Student: The target is a STAS domain-containing protein from Clostridiaceae, possibly just one domain of it. Its sequence is: MEKNKYPSCDVAGGGKVFLKGTKNGEKFKIIEMSAEEIKIKTSMKLELDAIVDLNISLESFLFEIDLKAIGKVVEKLESTEKYRIELIELSDKVKEEIDEIMRSTCNLD

The starting binder is this nanobody, numbered sequentially rather than by an antibody scheme: QVQLQESGGGLVQAGGSLRLSCAASGSISSNAWVTWYRQAPGKQREWVATMFSDLLRAYASSVEGRFTLSRDNAKNTVYLQMNSLKPEDTAVYYCNLKDKGGQYWGQGTQVTVSS

Modelled complex:
């Protein structure tokens, strides 16, 4: 039984990732994103369960979308440069708005 | 019923900055979307930016990196900080609030950017 309330989308974009409580941010590129998680590529070394601040910029030809989120690293993917990060402390309203953007961007409706 | 009033427009030289305000007569719901549009003479109204929430904002590519939305909930006011202004930004700027009760428009504020 599989219900994917917030399907993932291969959106263009990137941003900066910061370990919570530090000044050192590193750039990242988005691999995939949904309203509940983001997969990123970054040279920053992140440990499982680390809490991060994410300044996410989604890009399209006609507009830019900025999202500030808090995340928890939940998986190291493949090598040490790719990570799956759960987006935490988002309200249901914000999740629905992100999902609308993902569905529109990736033609998931 | 919400009434909206824009302010902060004016005449500024290219490269300058202005901060527009959109003040609501009552609380702005956390579920409300606040959008700025602009219209130059003889042109169609153009979407500029939308604040979906304090965390989620969208901007037209023509203003990317130059305009920033913010909100002061205590004053029921959304701001549009406009930096690095260009003559092409000359227009009447309109604030729109959309929530479950409907849409509401202000009367607009003129921004004129001279070279």
């Amino acid at each position: 039984m599989e219900k994917n309330k917030y399907p993932s989308c291969d959106v263009a974009g990137g941003g900066k990732v910061f370990l919570k409580g530090t000044k050192n941010g590193e750039k990242f590129k988005i691999i995939e994103m949904s309203a509940e998680e983001i997969k990123i590529k970054t040279s920053m070394k992140l440990e499982l369960d680390a809490i991060v601040d994410l300044n996410i910029s989604l890009e399209s030809f006609l507009f830019e979308i900025d999202l500030k989120a808090i995340g928890k690293v939940v998986e190291k993917l493949e090598s040490t440069e790719k990570y799956r990060i759960e987006l935490i402390e988002l309200s249901d309203k914000v999740k629905e708005e992100i999902d609308e953007i993902m569905r529109s961007t990736c033609n998931l409706d | 019923q919400v009434q909206l009033q824009e302010s902060g427009g004016g005449l500024v030289q290219a490269g300058g900055s202005l901060r527009l305000s959109c003040a609501a007569s009552g609380s702005i719901s956390s579920n409300a979307w606040v959008t700025w549009y602009r219209q130059a003479p003889g042109k169609q109204r153009e979407w500029v930016a939308t604040m979906f929430s304090d965390l989620l904002r969208a901007y037209a590519s023509s203003v990317e990196g130059r305009f920033t939305l913010s909100r002061d909930n205590a004053k029921n006011t959304v701001y549009l900080q406009m930096n690095s202004l260009k003559p092409e930004d000359t227009a009447v700027y309109y604030c729109n609030l959309k929530d479950k009760g409907g849409q509401y428009w202000g009367q607009g504020t003129q921004v004129t950017v001279s070279s």

Which site are we looking at?

Tutor: The target's strand running from Phe63 to Lys68, nearby loops, and a helix bearing Lys93, Val94, Glu97 and Ile98. Every structure and effect on binding here is a computational prediction, not a measurement. The starting nanobody has no reliably modelled placement on the target.

Student: Does the F52Y variant, in CDR2, hold on to the target more tightly?

Tutor: Seemingly not; its predicted grip loosens. The mutation adds a hydroxyl to the ring, but neither version docks convincingly, so no contact can be blamed.

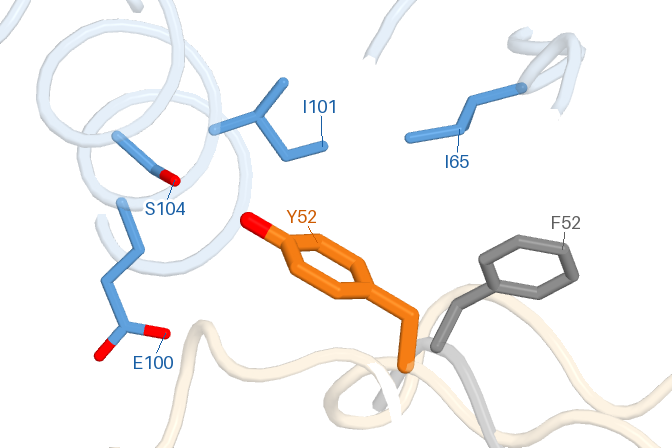
F52Y near target Ile65, Glu100, Ile101 and Ser104, with the old binder laid onto the new pose, the old side chain gray, the new one orange and target residues blue. Each close-up shows one of several predicted models, with close polar atoms joined by dashes; the description keeps to bonds found in a majority of the models.

Student: What's the verdict on F52H?

Tutor: Unfavourable, with weaker predicted binding. Histidine's ring is smaller and more polar, and the placement stays uncertain.

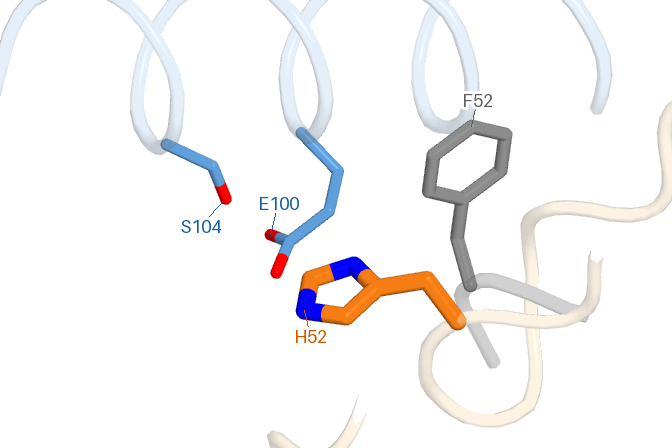
F52H near target Glu100 and Ser104, with the old binder laid onto the new pose.

Student: Is S53R, next along CDR2, predicted to improve on the current lead?

Tutor: No, a step backward. A long, positive side chain replaces a small one without settling the nanobody anywhere.

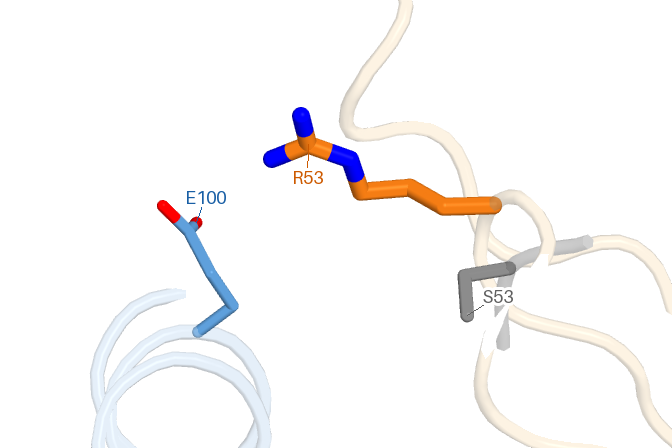
S53R near target Glu100, with the old binder overlaid on the new pose.

Student: Does L55D, in the same loop, grip more tightly?

Tutor: Apparently not; the modelled hold weakens. Leucine gives way to a negative charge, but there is no dependable pose to explain the loss.

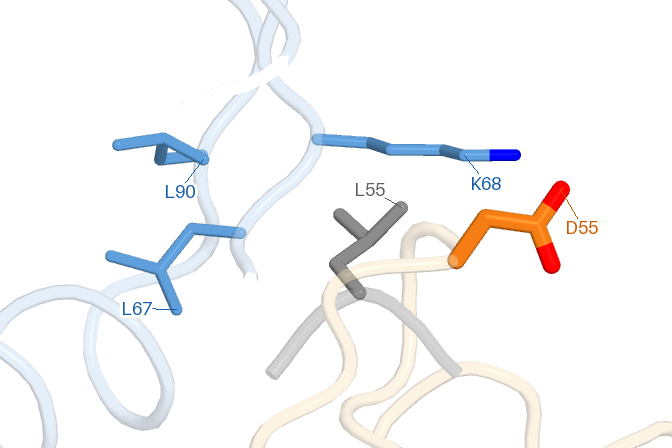
L55D with target Leu67, Lys68 and Leu90.

Student: And the verdict on A58L, also in CDR2?

Tutor: Unfavourable: binding is computed to be weaker. The added hydrophobic bulk leaves the docking unresolved.

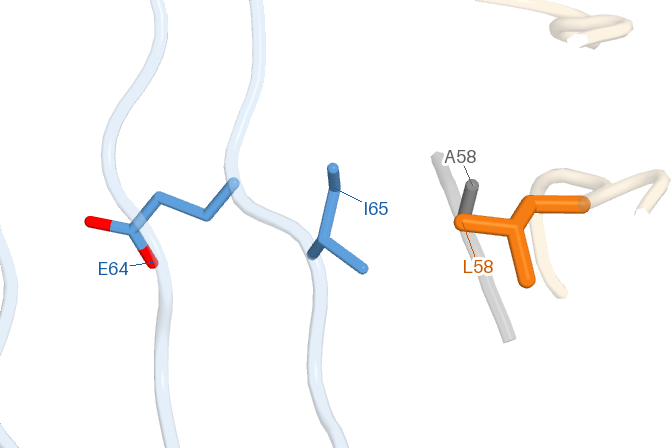
A58L with target Glu64 and Ile65.

Student: Is S53N expected to be an improvement?

Tutor: No, a setback. Like arginine, the neutral amide fares worse than serine, with no trustworthy contacts to say why.

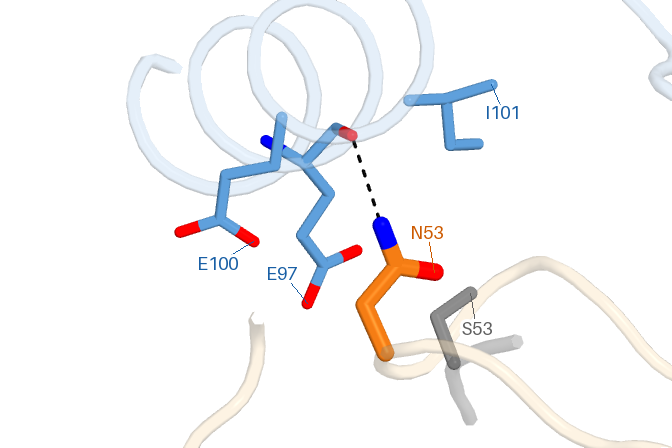
S53N near target Glu97, Glu100 and Ile101, with the old binder superimposed on the new pose.

Student: Does the CDR2 mutation L56Y tighten the hold?

Tutor: Seemingly not; the prediction is a looser grip. A large aromatic ring in place of leucine still yields no clear binding mode, and the starting sequence remains the current lead.

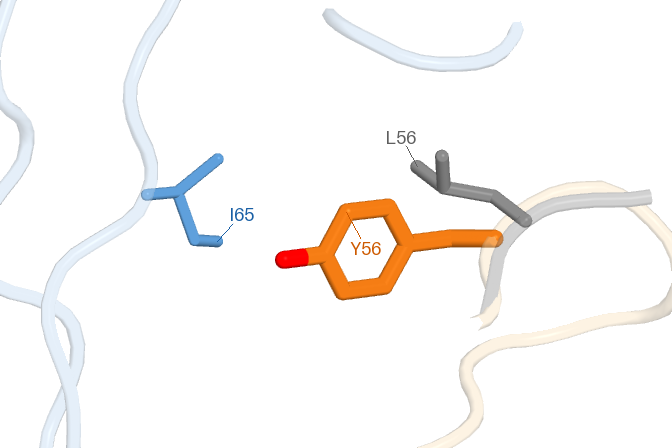
L56Y near target Ile65, with the old binder laid onto the new pose.

Student: What's the verdict on W33T, in CDR1?

Tutor: Very favourable: predicted binding improves greatly. The nanobody now takes up a credible position, with its Thr33 just grazing the target's Lys93. So slight a contact hardly explains the gain; perhaps bulky tryptophan obstructs this docking arrangement. This variant becomes the current lead.

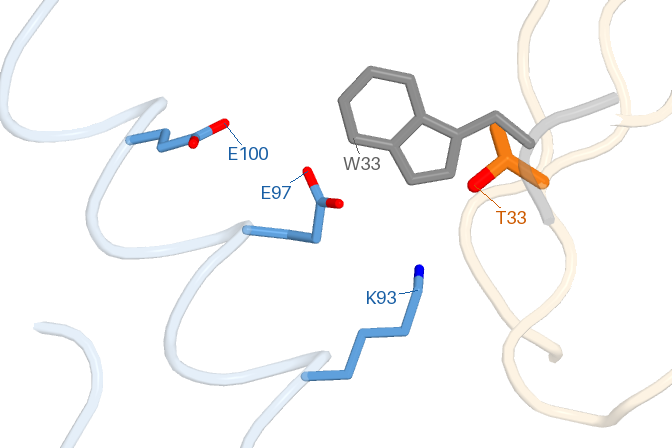
W33T with target Lys93, Glu97 and Glu100.

Student: Is N31D, also in CDR1, predicted to improve on that?

Tutor: No, roughly equal. The binder's Asn31 rests against the target's Lys93. Aspartate does likewise and adds a hydrogen bond from its backbone to that lysine, but no salt bridge appears despite the opposite charges. Asn31 stays.

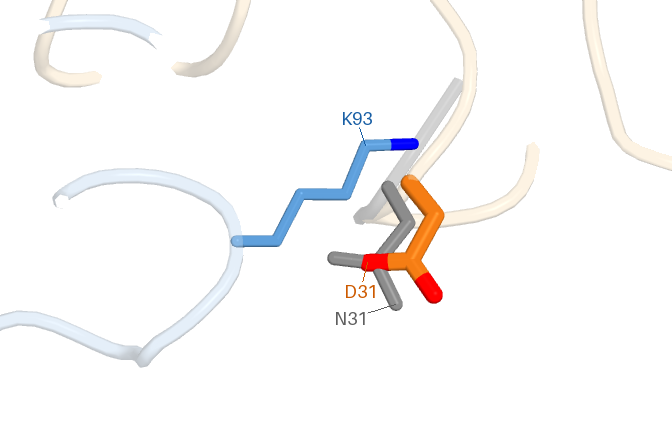
N31D with target Lys93.

Student: With Thr33 in place, does F52Y hold on more tightly?

Tutor: Seemingly not; its modelled grip stays similar. The binder's Phe52 lies against the target's Glu97. Tyrosine keeps that packing and gains a backbone hydrogen bond to the target's Lys93, with no net benefit, so Phe52 stays. The same mutation fares worse in the starting sequence, so its effect seems to depend on the background.

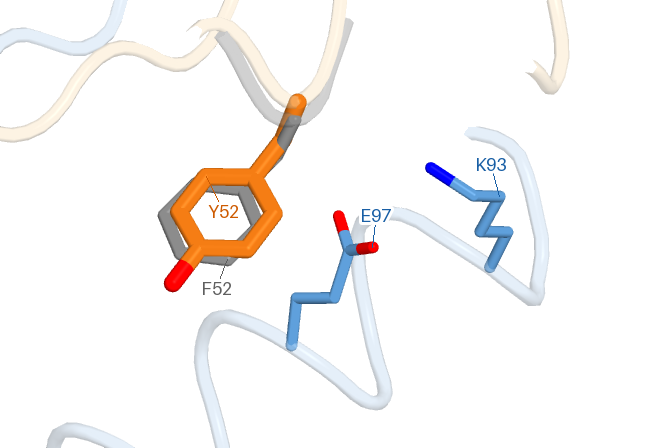
F52Y with target Lys93 and Glu97.

Student: What's the verdict on R57L, in CDR2?

Tutor: Favourable: computed binding improves. The binder's Arg57 pairs backbone to backbone with the target's Asp66, but brings its positive charge close to the target's Lys68. Leucine keeps the pairing and probably helps by removing that repulsion. Elsewhere, the binder's Thr33 now hydrogen-bonds to the target's Lys93. The current lead now carries W33T and R57L.

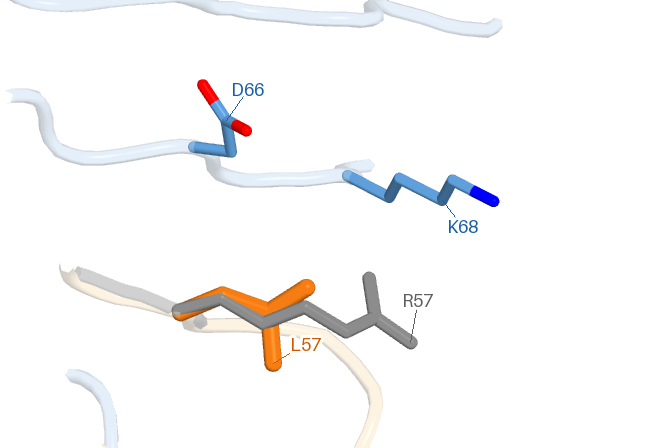
R57L with target Asp66 and Lys68.

Student: Is T33I predicted to be an improvement on it?

Tutor: No, a step backward. Isoleucine is branched like threonine but has no hydroxyl, so the hydrogen bond to the target's Lys93 goes, leaving only glancing contact with that lysine and Glu97. Taken with tryptophan, this suggests the position suits something small and polar.

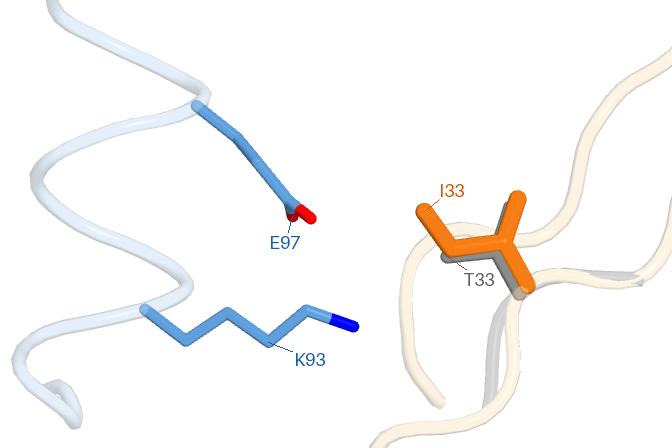
T33I with target Lys93 and Glu97.

Student: Does the N31M variant bind more tightly?

Tutor: Apparently not; the expected grip is much the same. In the current lead, Asn31 both leans on the target's Lys93 and hydrogen-bonds to it through the backbone, and methionine does the same. With asparagine, aspartate and methionine all comparable, side-chain identity seems to matter little here. Asn31 stays.

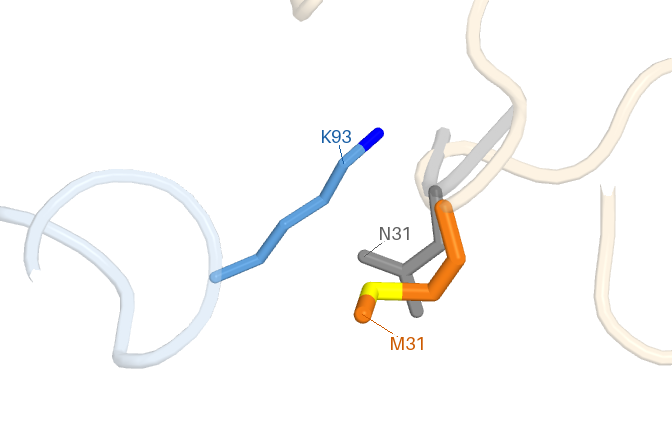
N31M with target Lys93.

Student: What's the verdict on Y59I, in CDR2?

Tutor: Very unfavourable, with much weaker predicted binding. Both residues pair backbone to backbone with the target's Glu64, so that bond doesn't explain it. However, the binder's Thr33 loses its hydrogen bond to the target's Lys93. The tyrosine ring may help support the nanobody's binding shape.

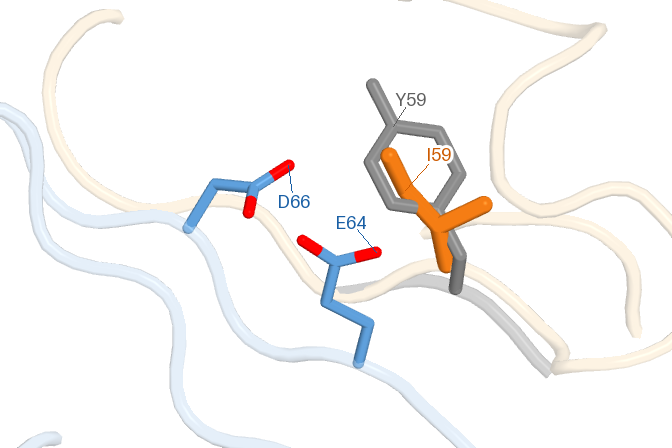
Y59I with target Glu64 and Asp66.

Student: Is F52E expected to improve on the current lead?

Tutor: No, a large step backward. The backbone at binder position 52 hydrogen-bonds to the target's Lys93 before and after. But where phenylalanine packs against the target's Glu97, glutamate puts one negative charge near another, probably adding repulsion to the loss of packing.

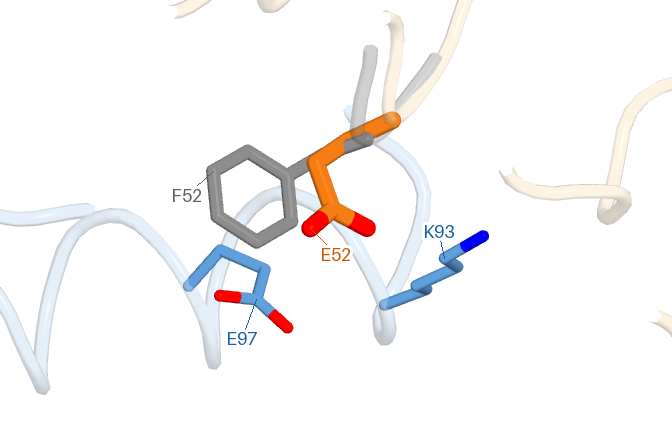
F52E with target Lys93 and Glu97.

Student: Does L56I hold on more tightly?

Tutor: Seemingly not; the modelled grip loosens sharply. The binder's Leu56 sits against the target's Leu67 and Glu97, bridging strand and helix. Isoleucine keeps Leu67 but trades Glu97 for Val94, and the hydrogen bonds from the binder's Thr33 and Phe52 to the target's Lys93 both vanish. Branching nearer the backbone may shift how the nanobody sits. Tyrosine also fares worse, though in the poorly placed starting design, so leucine's particular shape seems to count.

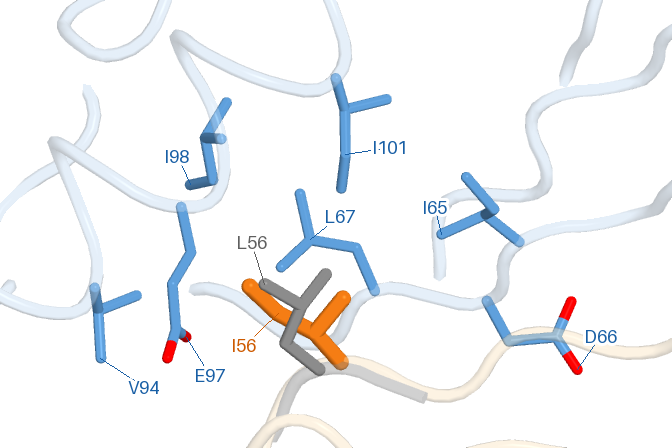
L56I with target Ile65, Asp66, Leu67, Val94, Glu97, Ile98 and Ile101.

Student: And the verdict on F52I?

Tutor: Strongly unfavourable: computed binding is far weaker. Isoleucine keeps both the backbone bond to the target's Lys93 and the packing against Glu97, so the contacts don't account for it. Since only tyrosine ever matches phenylalanine here, I infer that a broad, six-membered aromatic ring fits best.

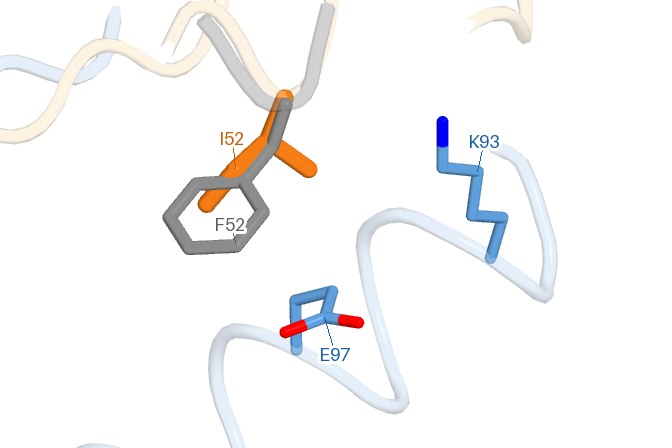
F52I with target Lys93 and Glu97.

Student: Is L55N predicted to improve on the current lead?

Tutor: Yes, an improvement. The binder's Leu55 pairs backbone to backbone with the target's Lys68. Asparagine keeps that, adds a side-chain hydrogen bond to the lysine's backbone and packs against the residue, which plausibly secures this end of the pairing. Similarly shaped aspartate fares worse than leucine, perhaps because it cannot donate a hydrogen bond, though that comparison comes from the starting design. L55N is kept.

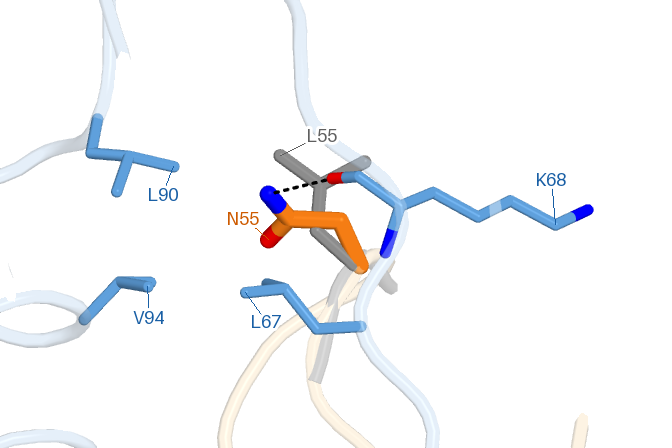
L55N with target Leu67, Lys68, Leu90 and Val94.

Student: Which design is best overall?

Tutor: The one combining W33T, R57L and L55N, which has a confidently modelled interface and is predicted to bind far better than the start. Its sequence is: QVQLQESGGGLVQAGGSLRLSCAASGSISSNATVTWYRQAPGKQREWVATMFSDNLLAYASSVEGRFTLSRDNAKNTVYLQMNSLKPEDTAVYYCNLKDKGGQYWGQGTQVTVSS

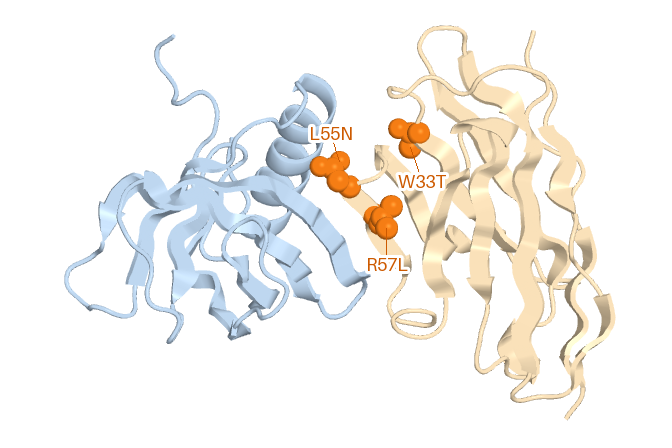
The whole final complex, with the target pale blue, the binder pale orange and the side chains that differ from the start as orange spheres.

Student: So what does this target want from a binder?

Tutor: The predictions favour a CDR2 that runs alongside the target's strand, with binder Asn55, Leu57 and Tyr59 pairing through their backbones with target Lys68, Asp66 and Glu64 respectively. Their side chains matter too: a neutral amide at 55, an uncharged residue at 57 and tyrosine at 59, with leucine at 56 bridging to the helix.

On that helix, the target's Lys93 takes hydrogen bonds from the backbones of binder Asn31, Ala32 and Phe52, and from Thr33. Small, polar threonine is favoured at 33 and a phenyl-type ring at 52, against the target's Glu97, while 31 is tolerant.

The framework extends the interface, though no variant tests it. Binder Trp47 packs against target Phe63, and binder Ser61 hydrogen-bonds to the target's backbone from Phe61 to Phe63. The binder's Glu64 meets the target's own Glu64, leaving like charges close together.

The predictions argue against tryptophan at binder position 33, a positive charge at 57 near the target's Lys68, a negative one at 52 near its Glu97, and isoleucine at 33, 52, 56 or 59.